Student: The target is the class IV adenylate cyclase from Methanomicrobiales, possibly one domain of it, and the binder is a 63-residue minibinder. What sort of surface does the binder cover?
Target sequence: MLEIEIKVRVSNIEEIKANIMKIGGRHSETVTEEDMYYNAPHRDFGITDEALRVRSAGGKTILTYKGPKNTLKGSKIREEHNLHLDDAKTFDTILKNLGFREVARVRKLREYYTYQDFSIALDNVEELGEFVEIELITENNAELAATRVDTLAEKLGVNGERLSISYLELLLSTH
Starting binder: NIKKILNAIINILDDILHILVLRRRRRRANGEPSEDDKIDVKIGEIIATIIEMIRAILDILDQ

Predicted starting complex, target first:
């Protein structure tokens, strides 16, 4: 599976929401996501392009590890592992006893929409502002999927600079 | 009439797409990805193609 995704900073998110509804997009859920990111004591995840995150959202707590972005097979692939946690506080205590440290907290209000096979997220990210993410997943035709994403972005008025970096990376770059 | 029938079919297909996208998102959010995610993506691409074909027919009927 190939994921085609754009992330764009916007200043007009309510207008974009109205455009989504106008074309027949559907609201699916609104969730507050609170992400605590950690760094290891023996390597710097900012240098190795790794991520370790505990996300609290919708009454659930999920631990996520993301490996470095890799192009060895002609596409961008990264290892991802997710684990449900019953107790984020105990997990935080365990990591800190092992020498892991908190790097940053990213908190956002995310409104999810669907349109056809697209997933659209409207984000209000604390300290960073408003963003739109448009995602399409394809098995075989990344060029067609990218064209479809571009067409939808134009239709919605999502025309700004496309960011290649995460909200964590953005937050760290402003400090 | 035929235009109403075609729009109703699009609405049904769009409901299916909505379910497939939500199901994949929920599996990811719960840390439970599935091999069926690839199948769901293929089904979604087929359905999206069918919707675009029906829309092209509707455009012809509007001429």
């Amino acid at each position: 599976m190939l994921e085609i995704e754009i992330k764009v900073r916007v200043s007009n998110i309510e207008e974009i929401k109205a455009n989504i509804m106008k074309i027949g997009g559907r609201h699916s859920e609104t969730v507050t996501e609170e992400d605590m990111y950690y760094n290891a004591p023996h390597r710097d995840f900012g240098i190795t392009d790794e991520a370790l995150r505990v996300r609290s959202a919708g009454g659930k707590t999920i631990l996520t590890y993301k490996g470095p972005k890799n192009t060895l097979k002609g596409s961008k692939i990264r290892e991802e592992h997710n684990l449900h946690l019953d107790d984020a506080k105990t997990f935080d205590t365990i990591l800190k006893n092992l020498g892991f440290r908190e790097v940053a907290r990213v908190r956002k209000l995310r409104e999810y929409y669907t349109y056809q096979d697209f997933s659209i997220a409207l984000d209000n990210v604390e300290e960073l502002g408003e963003f739109v993410e448009i995602e399409l997943i394809t098995e075989n035709n990344a060029e067609l999927a990218a064209t479809r994403v571009d067409t939808l972005a134009e239709k919605l008025g999502v025309n700004g600079e496309r960011l290649s970096i995460s909200y964590l990376e953005l937050l760290l770059s402003t400090h | 009439n035929i235009k109403k029938i075609l729009n109703a079919i699009i609405n049904i297909l769009d409901d299916i797409l909505h379910i497939l996208v939500l199901r994949r998102r929920r599996r990811r959010a719960n840390g439970e990805p599935s091999e069926d995610d690839k199948i769901d993506v293929k089904i979604g691409e087929i359905i999206a193609t069918i919707i675009e074909m029906i829309r092209a027919i509707l455009d012809i009927l509007d001429q």

Tutor: Mostly a face built from strands, with a few loop residues at its edge. It is rich in charge. The target's E3, E29, E80, E135 and E139 are acidic, while its R26, R53 and K60 are basic. Between them lie greasier spots: M1, I62, Y112 and I137.

The binder lays two helices across this face. On helix 1, D14 and D15 form salt bridges with the target's R26, and R28 does so with the target's E3 and E135. On helix 2, V41 rests against the target's M1, I137 and T138, and E45 hydrogen-bonds to the target's T138. Everything here, shapes and outcomes alike, is a model's prediction; nothing was measured in a laboratory.

Student: Trial 1 is E52D/R55Q, both on helix 2. What did the old residues do?

Tutor: E52 hydrogen-bonds to the target's Q116, and R55 to the target's Y115. With both mutations, predicted affinity stays about the same, so the starting design remains the current lead. D52 has only a slight contact with Q116, and Q55 has no lasting one. Perhaps these two polar contacts contribute little.

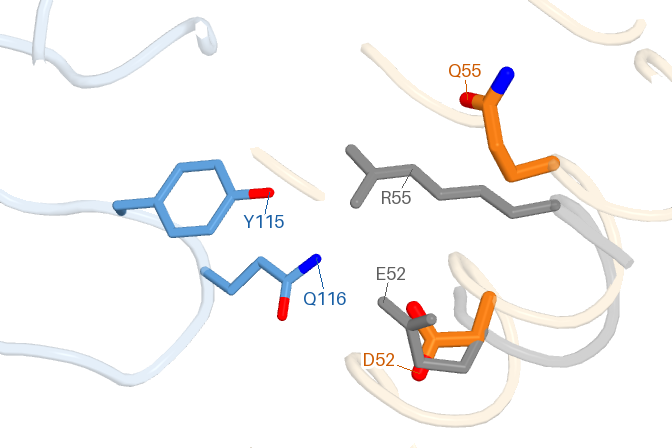
Close-up of E52D/R55Q, with the old side chains in gray, the new ones in orange and the target's Y115 and Q116 in blue. Here and below, any dashes link polar atoms that lie close in one sampled model; the discussion ignores those that don't recur across predictions.

Student: Trial 2 is V41Y/G44L, again on helix 2. What is there to begin with?

Tutor: V41 touches the target's M1, I137 and T138, while G44 only grazes the target's D117. The pair is predicted to destabilize the complex strongly, and the lead is unchanged. The model gives no reliable placement, so there are no new contacts to read. Both new side chains are much larger, and crowding is a plausible cause, though the two can't be separated.

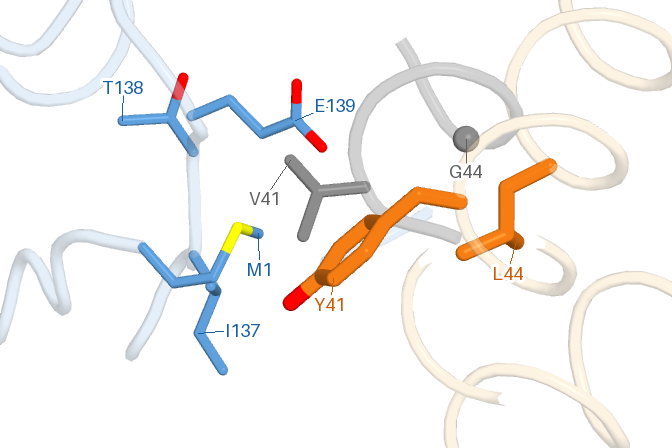
Close-up of V41Y/G44L with the target's M1, I137, T138 and E139.

Student: Trial 3 moves to helix 1 with L17F/N30Q. What are those residues touching?

Tutor: L17 lies against the target's Q116 and D117. N30, near the helix's end, hydrogen-bonds to the target's K60. The modelled interaction gets much weaker, and the lead stays. Again the pose is unreliable, so contacts offer no explanation. The added bulk of either residue may be hard to fit.

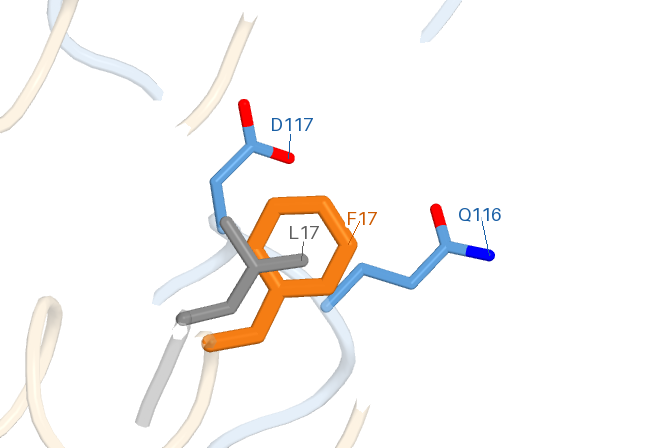
Close-up of L17F beside the target's Q116 and D117.

Student: Trial 4 is D14H/R25S, also on helix 1. What is at stake?

Tutor: D14's salt bridge with the target's R26, and R25's hydrogen bonds to the target's S28 and S119 plus its contact with Y112. Predicted affinity decreases, so neither mutation is kept. H14 makes only light contact with the target's R26 and Q116, and S25 reaches nothing steadily. The backbone of N11 gains a hydrogen bond to the target's R26. Losing the negative charge of D14 probably hurts, but R25S may contribute too.

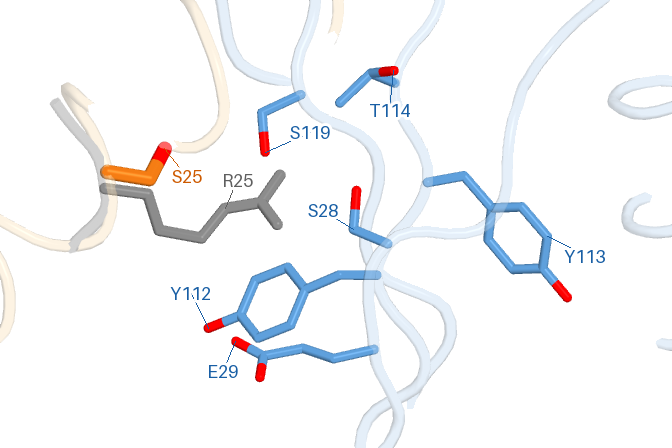
Close-up of R25S with the target's S28, E29, Y112, Y113, T114 and S119.

Student: Trial 5 is H18Y/A29S. Where do those two sit?

Tutor: Both are on helix 1. H18 touches the target's R26 and hydrogen-bonds to its T114; A29 just brushes the target's I62. The complex is predicted to be destabilized, and the lead holds. Y18 still touches R26 and T114, but without the hydrogen bond, and S29 has slight contact with K60 and I62. Elsewhere, D14 loses its salt bridge with the target's R26, and N30 its contact with K60. The larger tyrosine may disturb its neighbours.

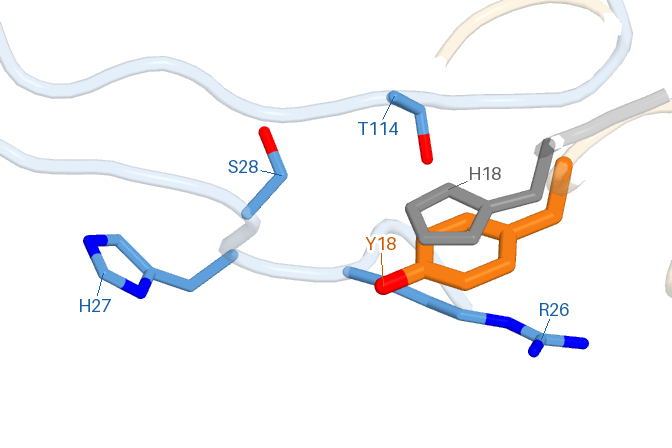
Close-up of H18Y with the target's R26, H27, S28 and T114.

Student: Trial 6 is G31K/A48V, one in the loop between the helices and one on helix 2. What did the old residues offer?

Tutor: Little. G31 grazes the target's I62 and N82, and A48 its D117 and R148. With the mutations, the modelled interaction gets stronger, so both are carried forward in a new lead. K31 forms a salt bridge with the target's E80 and lies along I62 and N82, although the like-charged R53 is close. V48 makes fuller contact with D117. N30's backbone gains a hydrogen bond to the target's H84, while E52 loses its bond to Q116. A positive charge facing E80 is a likely help, but A48V came with it.

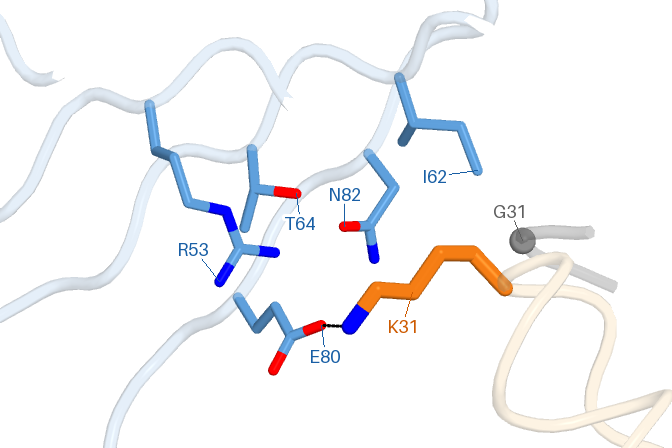
Close-up of G31K with the target's R53, I62, T64, E80 and N82.

Student: Trial 7 is K42R/I46T on helix 2. What were K42 and I46 doing?

Tutor: K42 lies against the target's E139; I46 has no steady contact with the target. The pair is predicted to stabilize the complex, so it joins the current lead. R42 keeps the contact and adds a salt bridge with E139, whereas T46 still touches nothing steadily. The binder's own R26 now pairs with the target's E29, and E45 rests more fully on T138, though N30 loses its hydrogen bond to K60. Arginine's larger charged group may suit E139 better than lysine's.

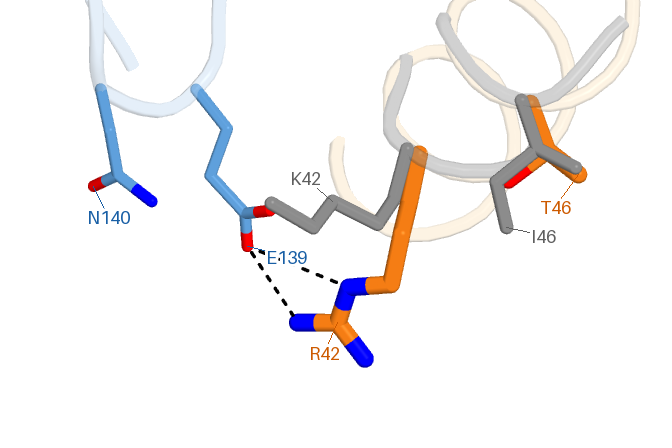
Close-up of K42R/I46T with the target's E139 and N140.

Student: Trial 8 is R25I/D37Y. What does each old residue touch in this lead?

Tutor: R25, on helix 1, hydrogen-bonds to the target's S28 and lies against Y112. D37, on helix 2, hardly meets the target's M1. Predicted affinity decreases, and the lead stays. Yet I25 touches Y112 and S119, and Y37 sits against M1. The losses are elsewhere: the binder's R26 no longer pairs with E29, and N30 drops its backbone bond to H84, though its hydrogen bond to K60 returns. Those losses may outweigh the new apolar contacts.

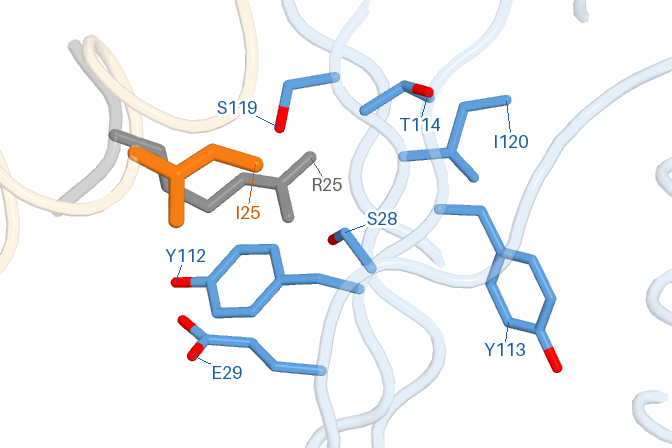
Close-up of R25I with the target's S28, E29, Y112, Y113, T114, S119 and I120.

Student: Trial 9 is N30L/R55S. What do the old residues contribute?

Tutor: N30 touches the target's K60, and its backbone hydrogen-bonds to H84. R55, on helix 2, has no steady contact in this lead. The modelled interaction gets weaker, so the lead is kept. Neither L30 nor S55 holds a lasting contact. H18 leaves the target's S28, the binder's R26 leaves E29, and K31 moves away from R53. Apolar leucine is probably a poor partner for charged K60.

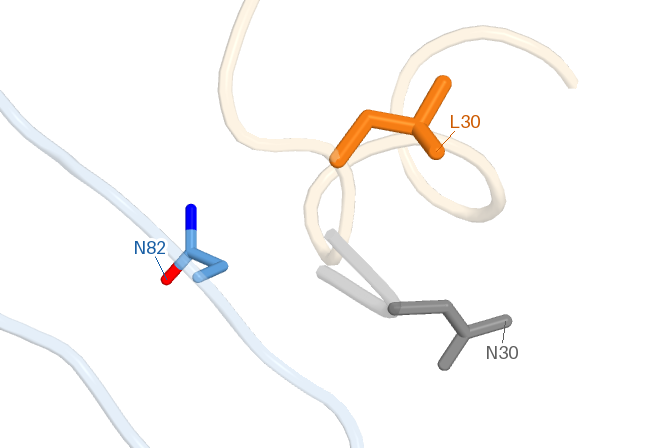
Close-up of N30L with the target's N82, the old binder laid onto the new pose.

Student: Trial 10 is R25Y/R42L, one mutation on each helix. What is being replaced?

Tutor: R25's hydrogen bond to the target's S28 and contact with Y112, and R42's salt bridge with the target's E139. The complex is predicted to be strongly destabilized; the lead is unchanged. No trustworthy pose emerges, so new contacts can't be described. Leucine cannot pair with E139's charge, which may be part of the reason, but R25Y is not ruled out.

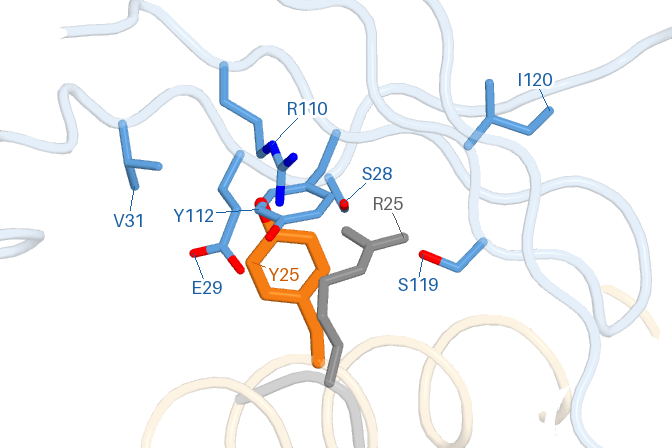
Close-up of R25Y with the target's S28, E29, V31, R110, Y112, S119 and I120, the variant laid onto the earlier design's pose.

Student: Trial 11 is L22V/R25I, so R25I appears with a different partner. What does L22 do?

Tutor: It has faint contact with the target's S28 and E29, while R25 plays the role just described. Predicted affinity increases, and both mutations enter the current lead. V22 is still marginal, near S28 and T114. I25 rests on Y112 and S119, as it did beside D37Y. H18 shifts from S28 to T114, and the side chain of R24 gains a hydrogen bond to the backbone of the target's D117. Apolar I25 plausibly suits the ring of Y112, but trial 8 shows that R25I doesn't guarantee a gain.

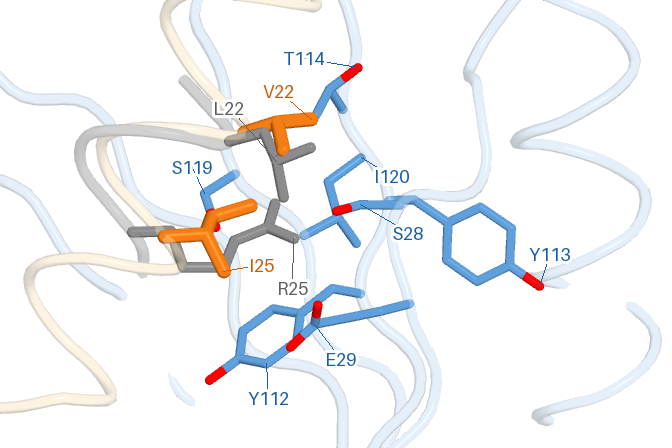
Close-up of L22V/R25I with the target's S28, E29, Y112, Y113, T114, S119 and I120.

Student: Trial 12 is D15E/L17S on helix 1. What are the old contacts?

Tutor: D15 pairs with the target's R26, and L17 lies against Q116 and D117. Predicted affinity is essentially unchanged, so the lead stays as it is. E15 keeps the salt bridge, and S17's side chain hydrogen-bonds to the backbone of Q116. H18 gains contact with S28, while R28 loses its contact with I137. Keeping the negative charge at position 15 probably helps hold things level.

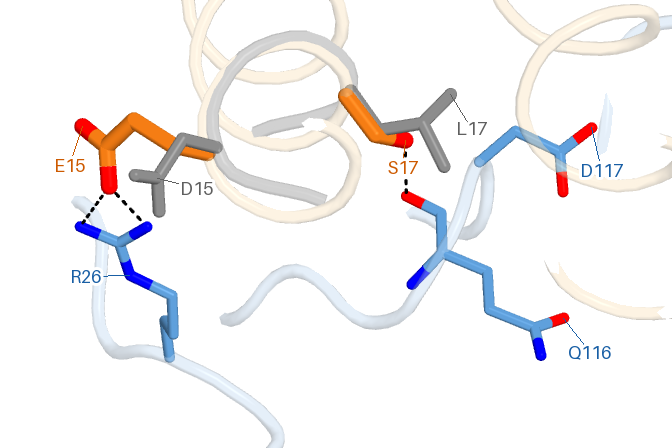
Close-up of D15E/L17S with the target's R26, Q116 and D117.

Student: Trial 13 is L17H/R28N. What does R28 hold on to?

Tutor: Salt bridges with the target's E3 and E135, plus contact with I137; L17 is still against Q116 and D117. The modelled interaction gets far weaker, and the lead survives. The pose can't be trusted, so contacts are unavailable. Asparagine has no charge to pair with E3 and E135, a likely part of the problem, though L17H is mixed in.

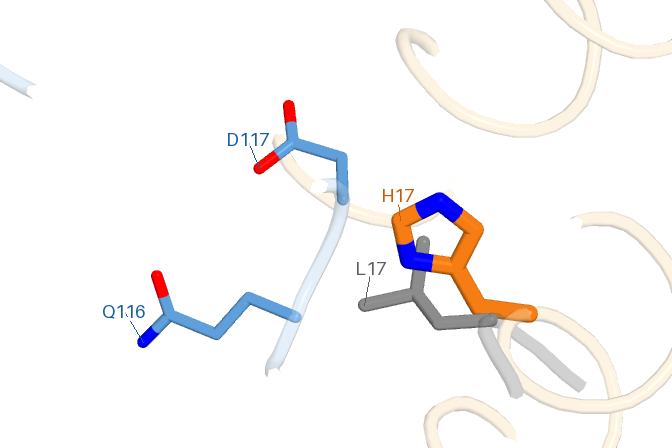
Close-up of L17H with the target's Q116 and D117.

Student: Trial 14 is V21A/R42K. What do V21 and R42 touch?

Tutor: V21, on helix 1, meets the target's T114, D117 and S119; R42 pairs with E139. The change is predicted to destabilize the complex, so it isn't adopted. A21 reaches only T114, K42 has just slight contact with E139, and L17 loses D117. Alanine's smaller side chain likely leaves less contact, and R42K may add to the loss.

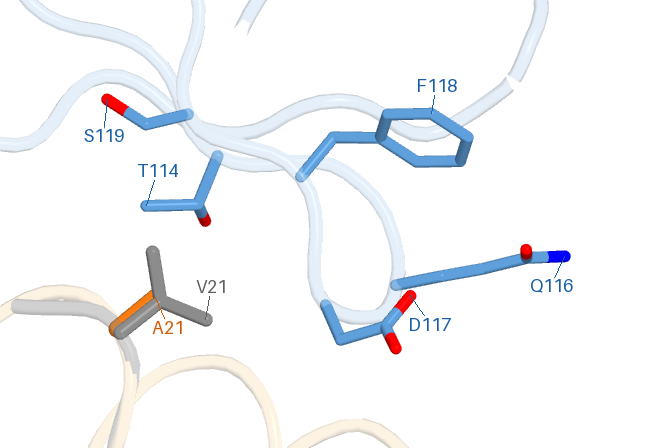
Close-up of V21A with the target's T114, Q116, D117, F118 and S119.

Student: Trial 15 is D15R/R42F. Which interactions are affected?

Tutor: Two salt bridges: D15 with the target's R26, and R42 with E139. Predicted affinity decreases sharply, and the lead stays. R15 now sits near R26 with the same charge, and F42 finds no steady contact. E45 is no longer close to like-charged E139, a small relief. Repulsion at R26 is a likely contributor.

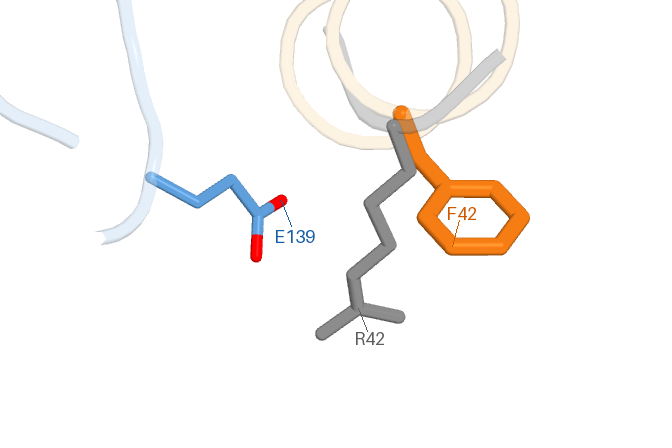
Close-up of R42F with the target's E139.

Student: Trial 16 is I25R/N30D. What do the lead's residues do there?

Tutor: I25 rests on the target's Y112 and S119; N30 touches K60, and its backbone bonds to H84. The modelled interaction gets weaker, so neither mutation is kept. That is surprising from the new contacts: R25 pairs with E29, hydrogen-bonds to S28 and touches Y112, while D30 pairs with K60. But the backbone bond to H84 is gone, H18 moves from T114 to S28, and K31 leaves both I62 and R53. The contacts don't settle why the total falls.

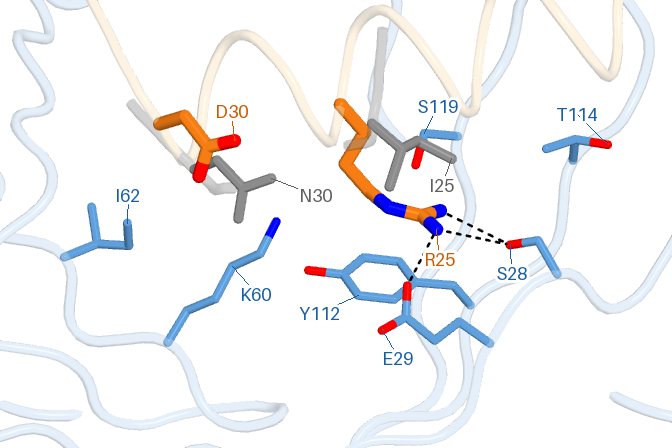
Close-up of I25R/N30D with the target's S28, E29, K60, I62, Y112, T114 and S119.

Student: Trial 17 is D14M/E45P. What do D14 and E45 provide?

Tutor: D14 pairs with the target's R26. E45, on helix 2, hydrogen-bonds to T138, despite like-charged E139 nearby. The complex is predicted to be destabilized, and the lead remains. M14 has only faint contact with R26, and P45 with D117. V48 gains Q116, but L17 loses D117 and K38 loses M1. Proline fits poorly within a helix, which may contribute alongside the lost charge at D14.

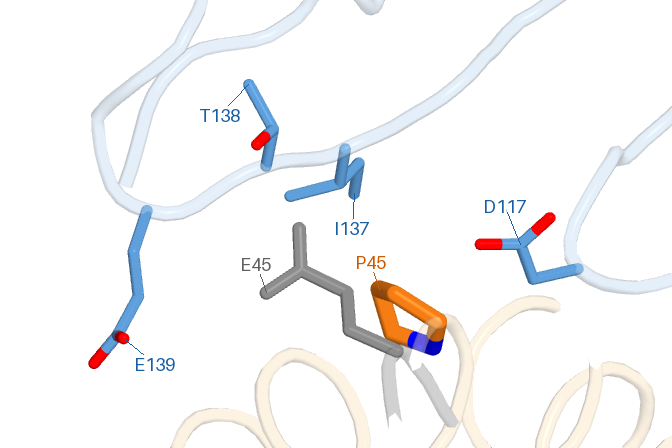
Close-up of E45P with the target's D117, I137, T138 and E139.

Student: Trial 18 is D14E/R24P on helix 1. What is R24's part?

Tutor: Its side chain hydrogen-bonds to the backbone of the target's D117 and lies against I137; D14 pairs with R26. Predicted affinity drops greatly, and the lead is retained. The model yields no dependable pose to interpret. Proline within helix 1 is a natural suspect, since D14E preserves the charge, but the pair was never split.

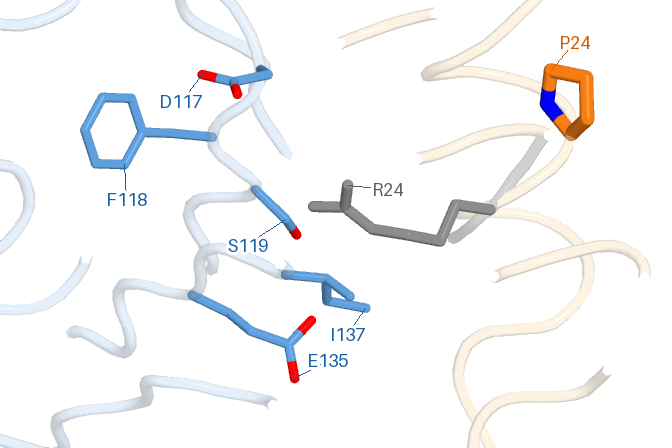
Close-up of R24P with the target's D117, F118, S119, E135 and I137, the variant laid onto the earlier design's pose.

Student: Which design is best overall, then?

Tutor: The lead from trial 11, carrying G31K/A48V, K42R/I46T and L22V/R25I. It is predicted to bind far better than the start, though whether it truly binds is unknown.
Final binder: NIKKILNAIINILDDILHILVVRRIRRRANKEPSEDDKIDVRIGETIVTIIEMIRAILDILDQ

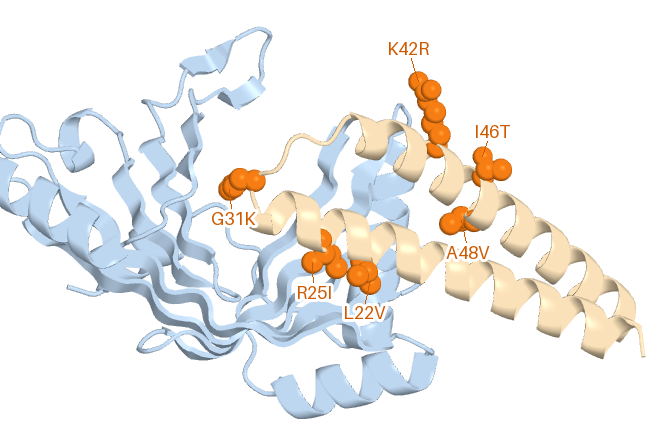
The whole final complex, with the target in pale blue, the binder in pale orange and the side chains that differ from the start as orange spheres.

Student: So what does this target want from a binder?

Tutor: The predictions favor matching its charges. Acidic side chains at 14 and 15 face the target's R26; position 15 seems to accept D or E, whereas H or M at 14 and R at 15 all came with losses. Positive residues suit R28 opposite E3 and E135, K31 opposite E80, and R42 opposite E139. At 42, K, L and F each appeared in pairs that fell.

Between the charges, modest apolar side chains look best: V21, I25 and V41. L17 also serves, with S tolerated beside D15E, while F and H came with large losses. I25 depends on its company, as R25I fell beside D37Y and rose beside L22V. The predictions also favor keeping H18, and N30, whose replacements Q, L and D all came in losing pairs.

Avoid reversed charge at R26, extra bulk around V41 and G44, and proline within either helix. Positions 52 and 55 seem more forgiving. Since every trial joined two mutations, these are leanings about single positions, not proof.